User: The target is a dTTP/UTP pyrophosphatase from the Terrabacteria group: MKIVLASSSPRRQQLLELIGLTFTIVVSQIEEDNAKDLPPHELAIGQARDKAMDVSKQVAGDAVVIGADTIVVLDGKVFGKPVDRQDAVRMLIALAGREHTVISGVAVVRGGRVFTGFSATAVTLRPLSAAQIERYVDTGEPMDKAGAYAIQGQGTLLVESINGCYNNVVGLPLVLLSKLLGQAGVELL

The starting minibinder has 66 residues: DIEEVEEEVEVSSEEEVERAVRRFLKKVIPNNFYKNGQEVIVIVEENKKTGTYRVRMKGQRRRKHQ

A model of the two together, with the target as the first chain:
């Protein structure tokens, strides 16, 4: 049995390394449309599942394939990765000083069986001035992150509090993942 | 304040799987309002002998007390 991460995210790789998993990386060739008119949790689960399913078709033998997708939700609107600097600034202006929800979908695929779930965490950003937002955006850190921020790195200075799974906000809810892996016959702790 | 909800159904098509999952998710996330720390699990298993799908779903919802 081998474990495969269907993600190129360095954050997800580091999280799996943190819990001592040995795995390989195979990046999905699926480009999903995050603009679909679906509830946020359905988007996240569906994209996580589709990436894991795509990769599971590419690997041989008894493979356990992990897919994930992370989105930020405020006022019913999904915030993906910013498309440019101006978009990142716009996102942070909307999120600053408010509570939003981070939703990660997770999928585990093994032997034609599909195990999915999502985790939702409330995140509050502290109030931020326009100058603070622009300084953070100019680090470049926001550009590959849903909602234009990272709870790790320099973005840790923006997050006032969370209620829920911290690793969900990083990009891979490890407690949920451990439950799905257990259902697939992979026991961690 | 929070109660566990679990459902299992057997259906005969992928379209019916999607319907069952969507119906369950509406129960546990009414109006798309997410609870802090909310976690939902959906497991879909195809039974190739019968051509059916077993769908197991687990989540949490607020207990309606008052």
């Amino acid at each position: 049995m081998k474990i495969v991460l269907a993600s190129s995210s360095p954050r997800r790789q580091q999280l799996l390394e943190l819990i001592g998993l040995t795995f390989t990386i195979v990046v999905s060739q699926i480009e999903e449309d995050n603009a679909k008119d679906l509830p946020p949790h359905e988007l996240a689960i569906g994209q996580a599942r589709d990436k894991a399913m795509d990769v599971s078709k590419q690997v041989a033998g008894d493979a356990v394939v992990i897919g994930a997708d992370t989105i930020v939700v405020l006022d019913g609107k999904v915030f993906g990765k910013p498309v440019d600097r101006q978009d990142a600034v716009r996102m942070l202006i909307a999120l600053a000083g408010r509570e939003h929800t981070v939703i990660s979908g997770v999928a585990v695929v093994r032997g034609g069986r599909v195990f999915t779930g999502f985790s939702a965490t409330a995140v509050t950003l502290r109030p931020l001035s326009a100058a603070q937002i622009e300084r953070y955006v100019d680090t470049g850190e926001p550009m590959d992150k849903a909602g234009a921020y990272a709870i790790q790195g320099q973005g840790t200075l923006l997050v006032e509090s969370i209620n829920g799974c911290y690793n969900n906000v990083v990009g891979l809810p490890l407690v949920l993942l451990s439950k799905l892996l257990g259902q697939a016959g992979v026991e961690l702790l | 304040d929070i109660e566990e909800v679990e459902e299992e159904v057997e259906v005969s098509s992928e379209e019916e799987v999607e319907r069952a999952v969507r119906r369950f998710l509406k129960k546990v996330i009414p109006n798309n309002f997410y609870k802090n720390g909310q976690e939902v699990i959906v497991i879909v298993e195809e039974n190739k002998k019968t051509g059916t799908y077993r769908v197991r779903m687990k989540g949490q919802r607020r207990r309606k007390h008052q």

Where do they meet?

Model: The binder's second strand pairs with the target strand from Val114 to Ala120, and its side chains reach the target helix bearing Leu176 and Lys179. The binder's first helix and following loop lie against target His41 and Phe118. All structures and binding outcomes here are computed predictions, not experimental measurements.

User: Binder Ile43, in the pairing strand, rests against target Phe115 and Gln183. What does I43L do?

Model: Predicted binding is reduced, so the start remains the working design. Leucine keeps both neighbours, but binder Glu39 loses its packing against target Lys179. Isoleucine's branching near the backbone may suit the strand better.

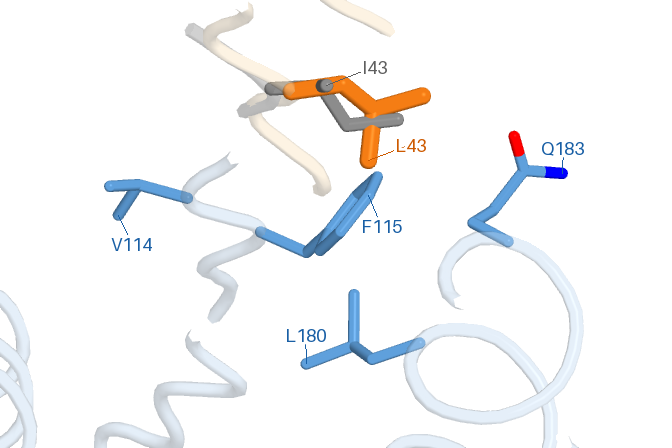
I43L beside target Phe115 and Gln183, with the old side chain gray, the new one orange and target residues blue. Only one of the repeated predictions is pictured each time, with dashes for its possible hydrogen bonds; a bond that most other predictions lack is treated as absent in the text.

User: What about E10I+V42L? Binder Glu10, in the first strand, has no lasting target contact, while Val42 hydrogen-bonds through its backbone to target Thr116.

Model: This variant comes out ahead in the prediction and becomes the working design. Contacts at both positions are unchanged, and binder Tyr34 loses touch with target Pro40. Nothing there explains the gain or singles out either substitution.

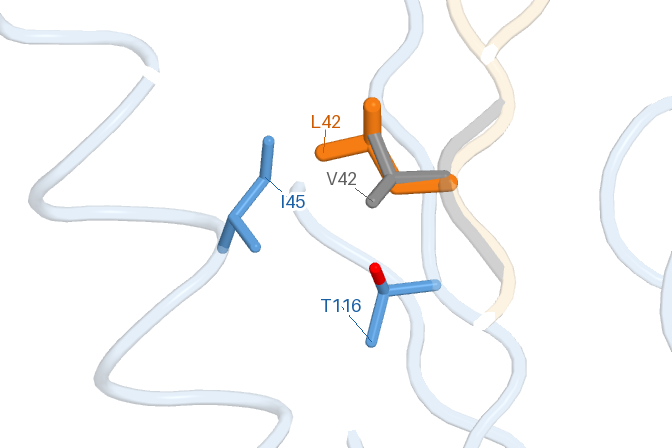
V42L near target Ile45 and Thr116.

User: Binder Ile29, in the loop, touches target His41 and Phe118. How does I29V fare?

Model: It is predicted to be helpful and is kept. Valine holds both contacts with one carbon fewer, perhaps fitting more comfortably against the two rings.

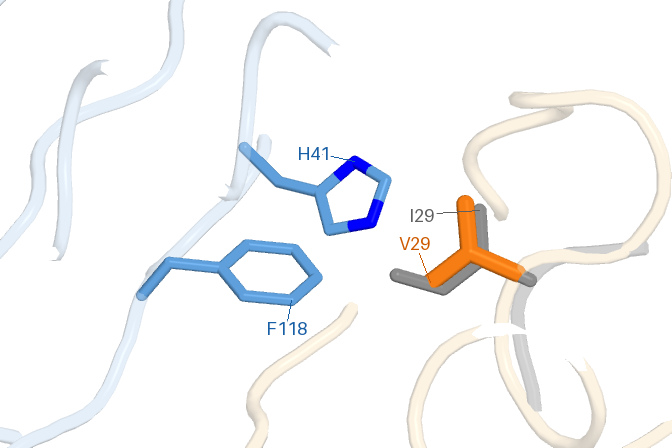
I29V beside target His41 and Phe118.

User: And K35L, where the binder's loop lysine only grazes target Ala120?

Model: Predicted binding is essentially unchanged, and Lys35 stays. Leucine is just as peripheral, probably burying too little surface to matter.

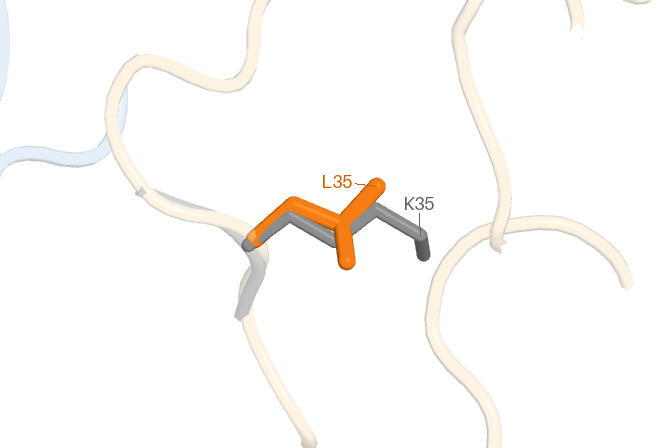
K35L, with no target residue near enough to draw.

User: Binder Gly37 pairs with the backbone of target Ala120, and binder Val40 both pairs with and leans on target Phe118. What happens with G37N+V40L?

Model: It scores far below the working design. The pairing survives, and Asn37 adds contact with target Gly164. Losing glycine's flexibility or valine's compact shape could be responsible.

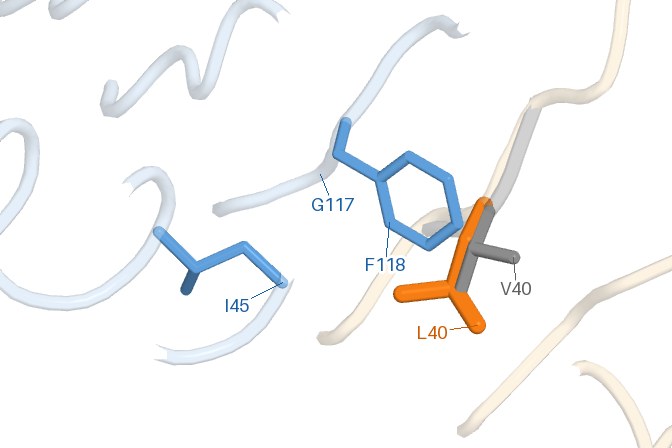
V40L near target Ile45, Gly117 and Phe118.

User: On the binder's helix, Leu25 meets target His41 and Glu42. What about L25F?

Model: It is predicted to be harmless, but is not adopted. The ring also reaches target Ile45 and Phe118, so broader contact need not mean better predicted binding.

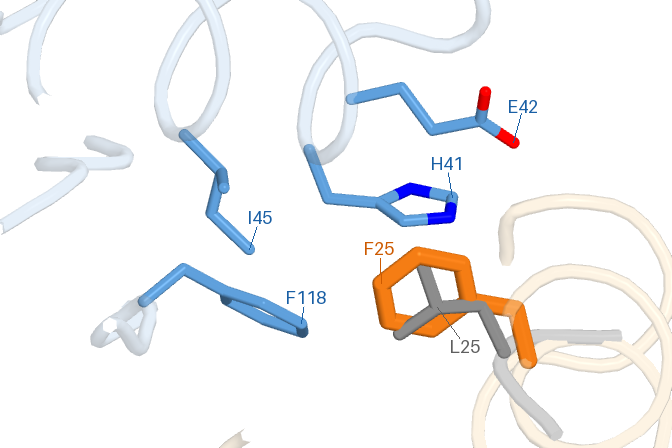
L25F among target His41, Glu42, Ile45 and Phe118.

User: R22L+L25V changes that leucine along with binder Arg22, which forms a salt bridge with target Glu42. What follows?

Model: The variant is a much poorer predicted binder. The bridge disappears, Val25 reaches only target His41, and binder Val29 loses that histidine, although Tyr34 regains target Pro40. Lost charge pairing and shorter reach plausibly loosen the helix's hold.

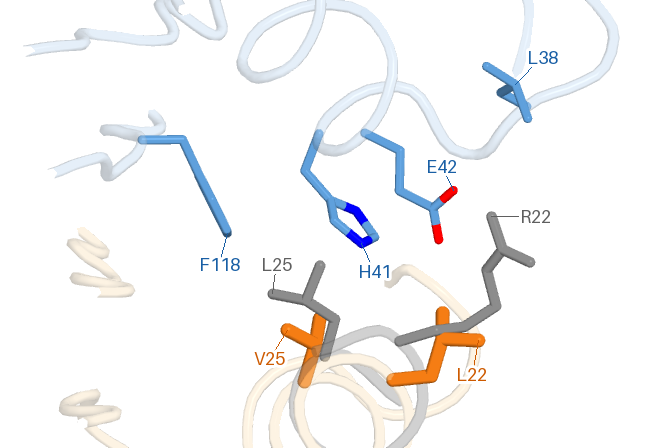
R22L+L25V near target Leu38, His41, Glu42 and Phe118.

User: How about G37N+I41S? Besides the pairing glycine, it replaces binder Ile41, which nestles against target Leu176, Lys179 and Leu180.

Model: It comes out behind in the prediction. Asn37 again touches target Gly164, while the small, polar serine gives up nearly all contact with the target helix. That lost hydrophobic packing is a likely cause, though it is not isolated.

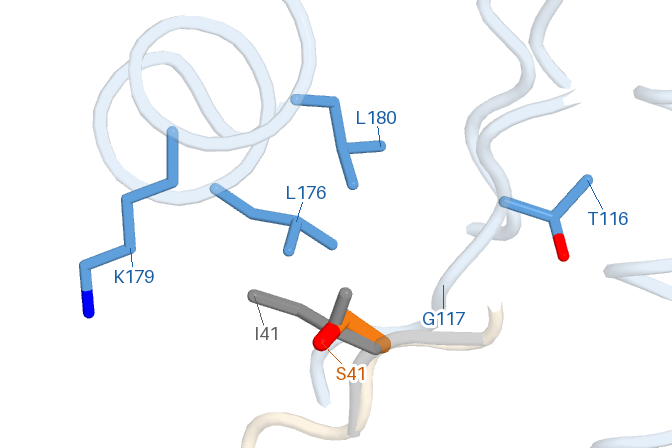
I41S facing target Leu176, Lys179 and Leu180.

User: Binder Leu42 makes backbone bonds to target Thr116, and binder Glu46 brushes target Gly112. What does L42N+E46D do?

Model: The pair is predicted to be harmful. Asn42 still bonds to target Thr116, Asp46 remains marginal, and binder Leu25 shifts from target Glu42 to Ile45. Position 42 may prefer a nonpolar side chain, but Asp46 could contribute.

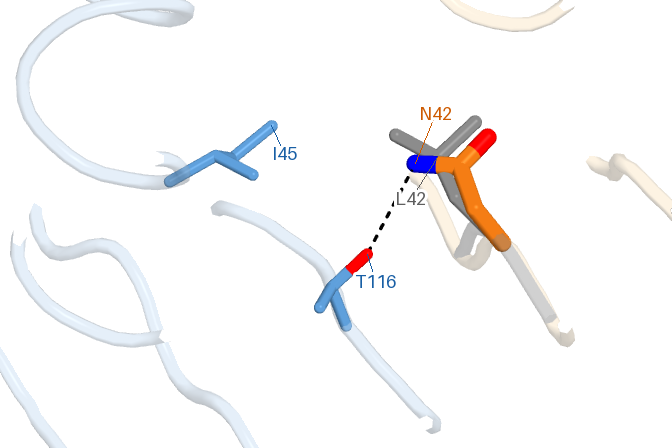
L42N near target Ile45 and Thr116.

User: And L42F alone, at that same position opposite target Thr116?

Model: Predicted binding is sharply reduced. Strand pairing persists, but the additional backbone hydrogen bond to target Thr116 is gone, suggesting that the bulky ring disturbs the local fit.

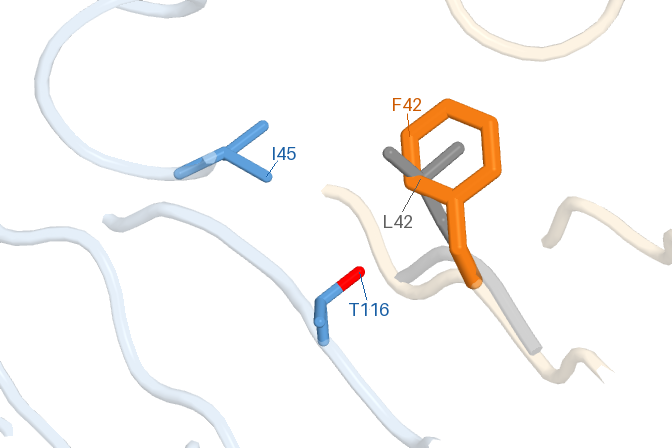
L42F beside target Ile45 and Thr116.

User: What if L25H replaces the helix leucine lying against target His41 and Glu42?

Model: That scores below the working design. Histidine retains only target His41. Since phenylalanine is tolerated, polarity seems a likelier problem than the ring shape.

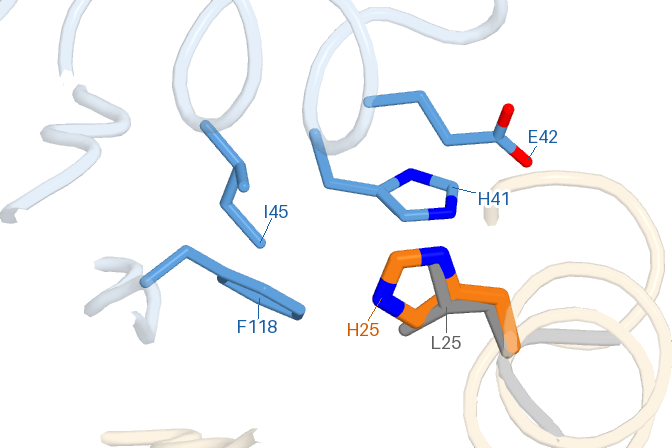
L25H among target His41, Glu42, Ile45 and Phe118.

User: Binder Val40 sits against target Phe118. How does V40Y compare?

Model: It falls far behind in the prediction. Tyrosine keeps the contacts with target Phe118, but binder Glu39 comes away from target Leu176. The larger side chain may unsettle how the strand lies.

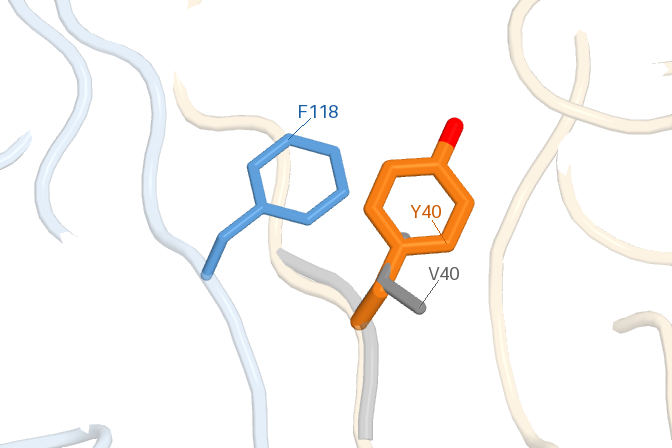
V40Y next to target Phe118.

User: G37Y+L42Y alters the binder residues paired with target Ala120 and Thr116. What is the result?

Model: It is predicted to be very harmful. Tyr37 meets target Gly164, Tyr42 meets target Ile45 and Thr116, and binder Asn32 gains target Pro39. However, the Ala120 pairing and the extra Thr116 bond vanish, so the added bulk seems to cost backbone alignment.

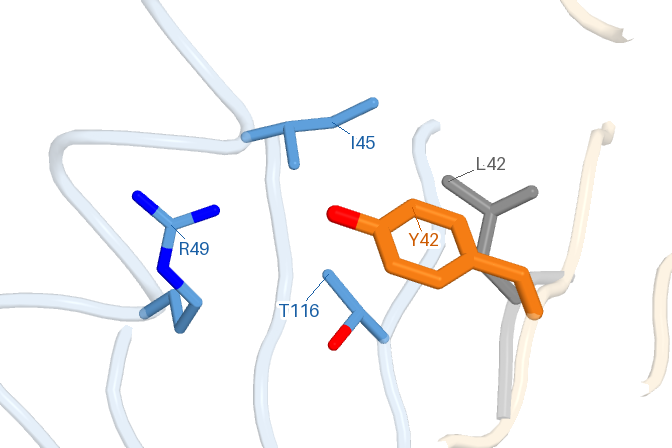
L42Y near target Ile45, Arg49 and Thr116.

User: And V40M+V44G? These binder valines pair with target Phe118 and Val114, respectively.

Model: Predicted binding drops steeply. Both pairings remain and methionine reaches target Ile45, but binder Leu42 loses its extra bond to target Thr116. Methionine may crowd the site, glycine may slacken the strand, or both.

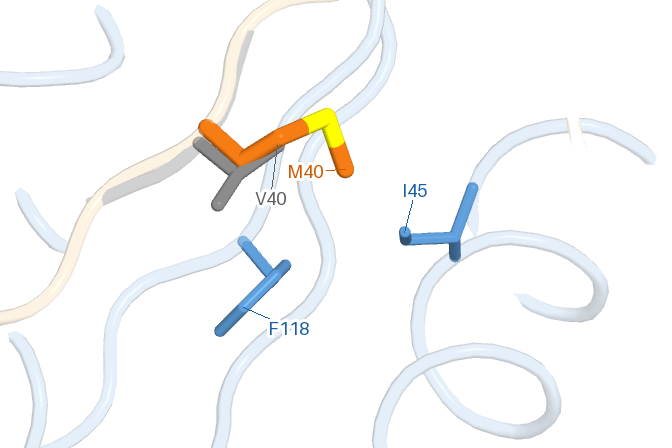
V40M beside target Ile45 and Phe118.

User: Binder Glu39 touches target Leu176 and forms a salt bridge with Lys179, while binder Arg56, in the third strand, skims target Gln183. What about E39Q+R56Y?

Model: This is a poorer predicted binder. Gln39 trades the bridge for a hydrogen bond, Tyr56 has no stable target contact, and binder Gln38 slips off target Phe118. The missing negative charge is a plausible reason, though the two substitutions cannot be separated.

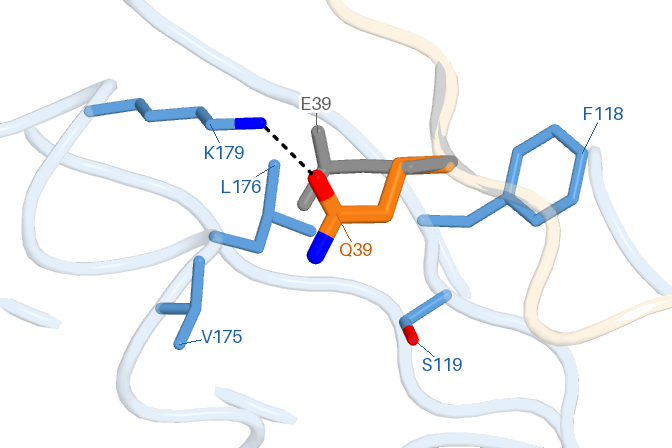
E39Q near target Leu176 and Lys179.

User: V44T+R56T changes that arginine and the valine paired with target Val114. Does it matter?

Model: It scores about level, and the working design stands. Thr44 preserves the pairing, probably because threonine shares valine's strand-friendly branching. Thr56 makes no lasting target contact, apparently at little cost.

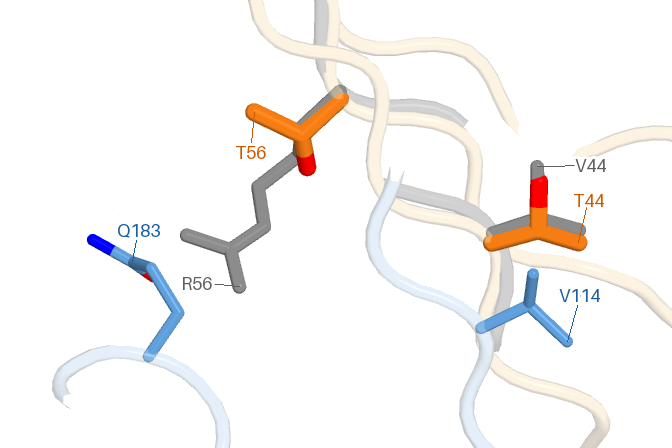
V44T+R56T near target Val114 and Gln183.

User: In the binder's loop, Lys35 grazes target Ala120 and Asn36 touches target Asn163. What does K35I+N36P do?

Model: Predicted binding is improved, and both substitutions are kept. Ile35 stays peripheral, while Pro36 touches target Ala122 as well as Asn163. Proline may stiffen the loop while adding nonpolar contact, but its share of the gain is unknown.

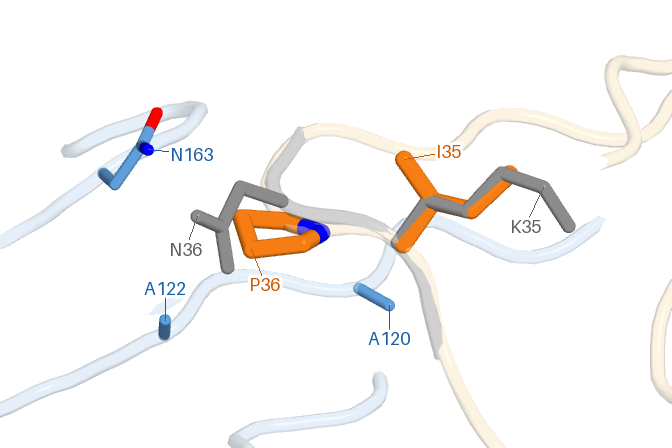
K35I+N36P beside target Ala120, Ala122 and Asn163.

User: Which design ranks highest overall?

Model: The one carrying E10I+I29V+K35I+N36P+V42L, a far better predicted binder than the start: DIEEVEEEVIVSSEEEVERAVRRFLKKVVPNNFYIPGQEVILIVEENKKTGTYRVRMKGQRRRKHQ

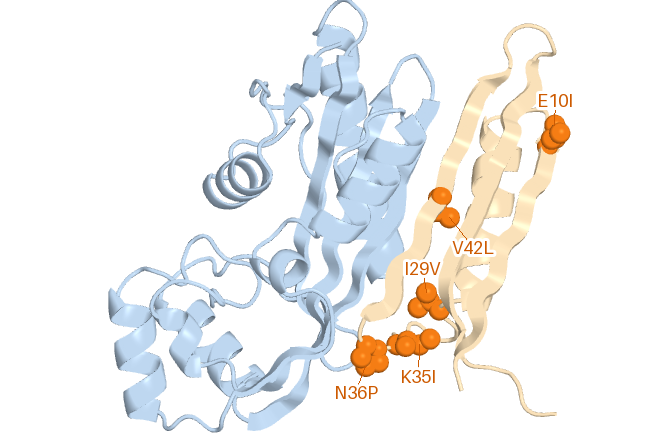
The final complex, with the target pale blue, the binder pale orange and side chains that differ from the start as orange spheres.

User: What does this target want from a binder?

Model: The predictions favor an undisturbed strand paired with target Val114, Thr116, Phe118 and Ala120. Along it, they favor binder Gly37, a compact Val40, an aliphatic Leu42, and valine or threonine at 44. Binder Ile41 and Ile43 supply hydrophobic packing, and Glu39 complements target Lys179.

Around target His41 and Phe118, they favor leucine or phenylalanine at binder position 25 and valine at 29, with binder Arg22 bridging to target Glu42. Binder Tyr34 packs broadly and hydrogen-bonds to target His41, though no variant tests it. The binder's loop does well with Ile35 and Pro36 together.

The predictions disfavor larger side chains at binder positions 37 and 40, aromatics at 42, leucine at 43, small or polar residues at 25 and 41, and loss of either salt bridge. Several of these preferences rest on paired substitutions and are less certain.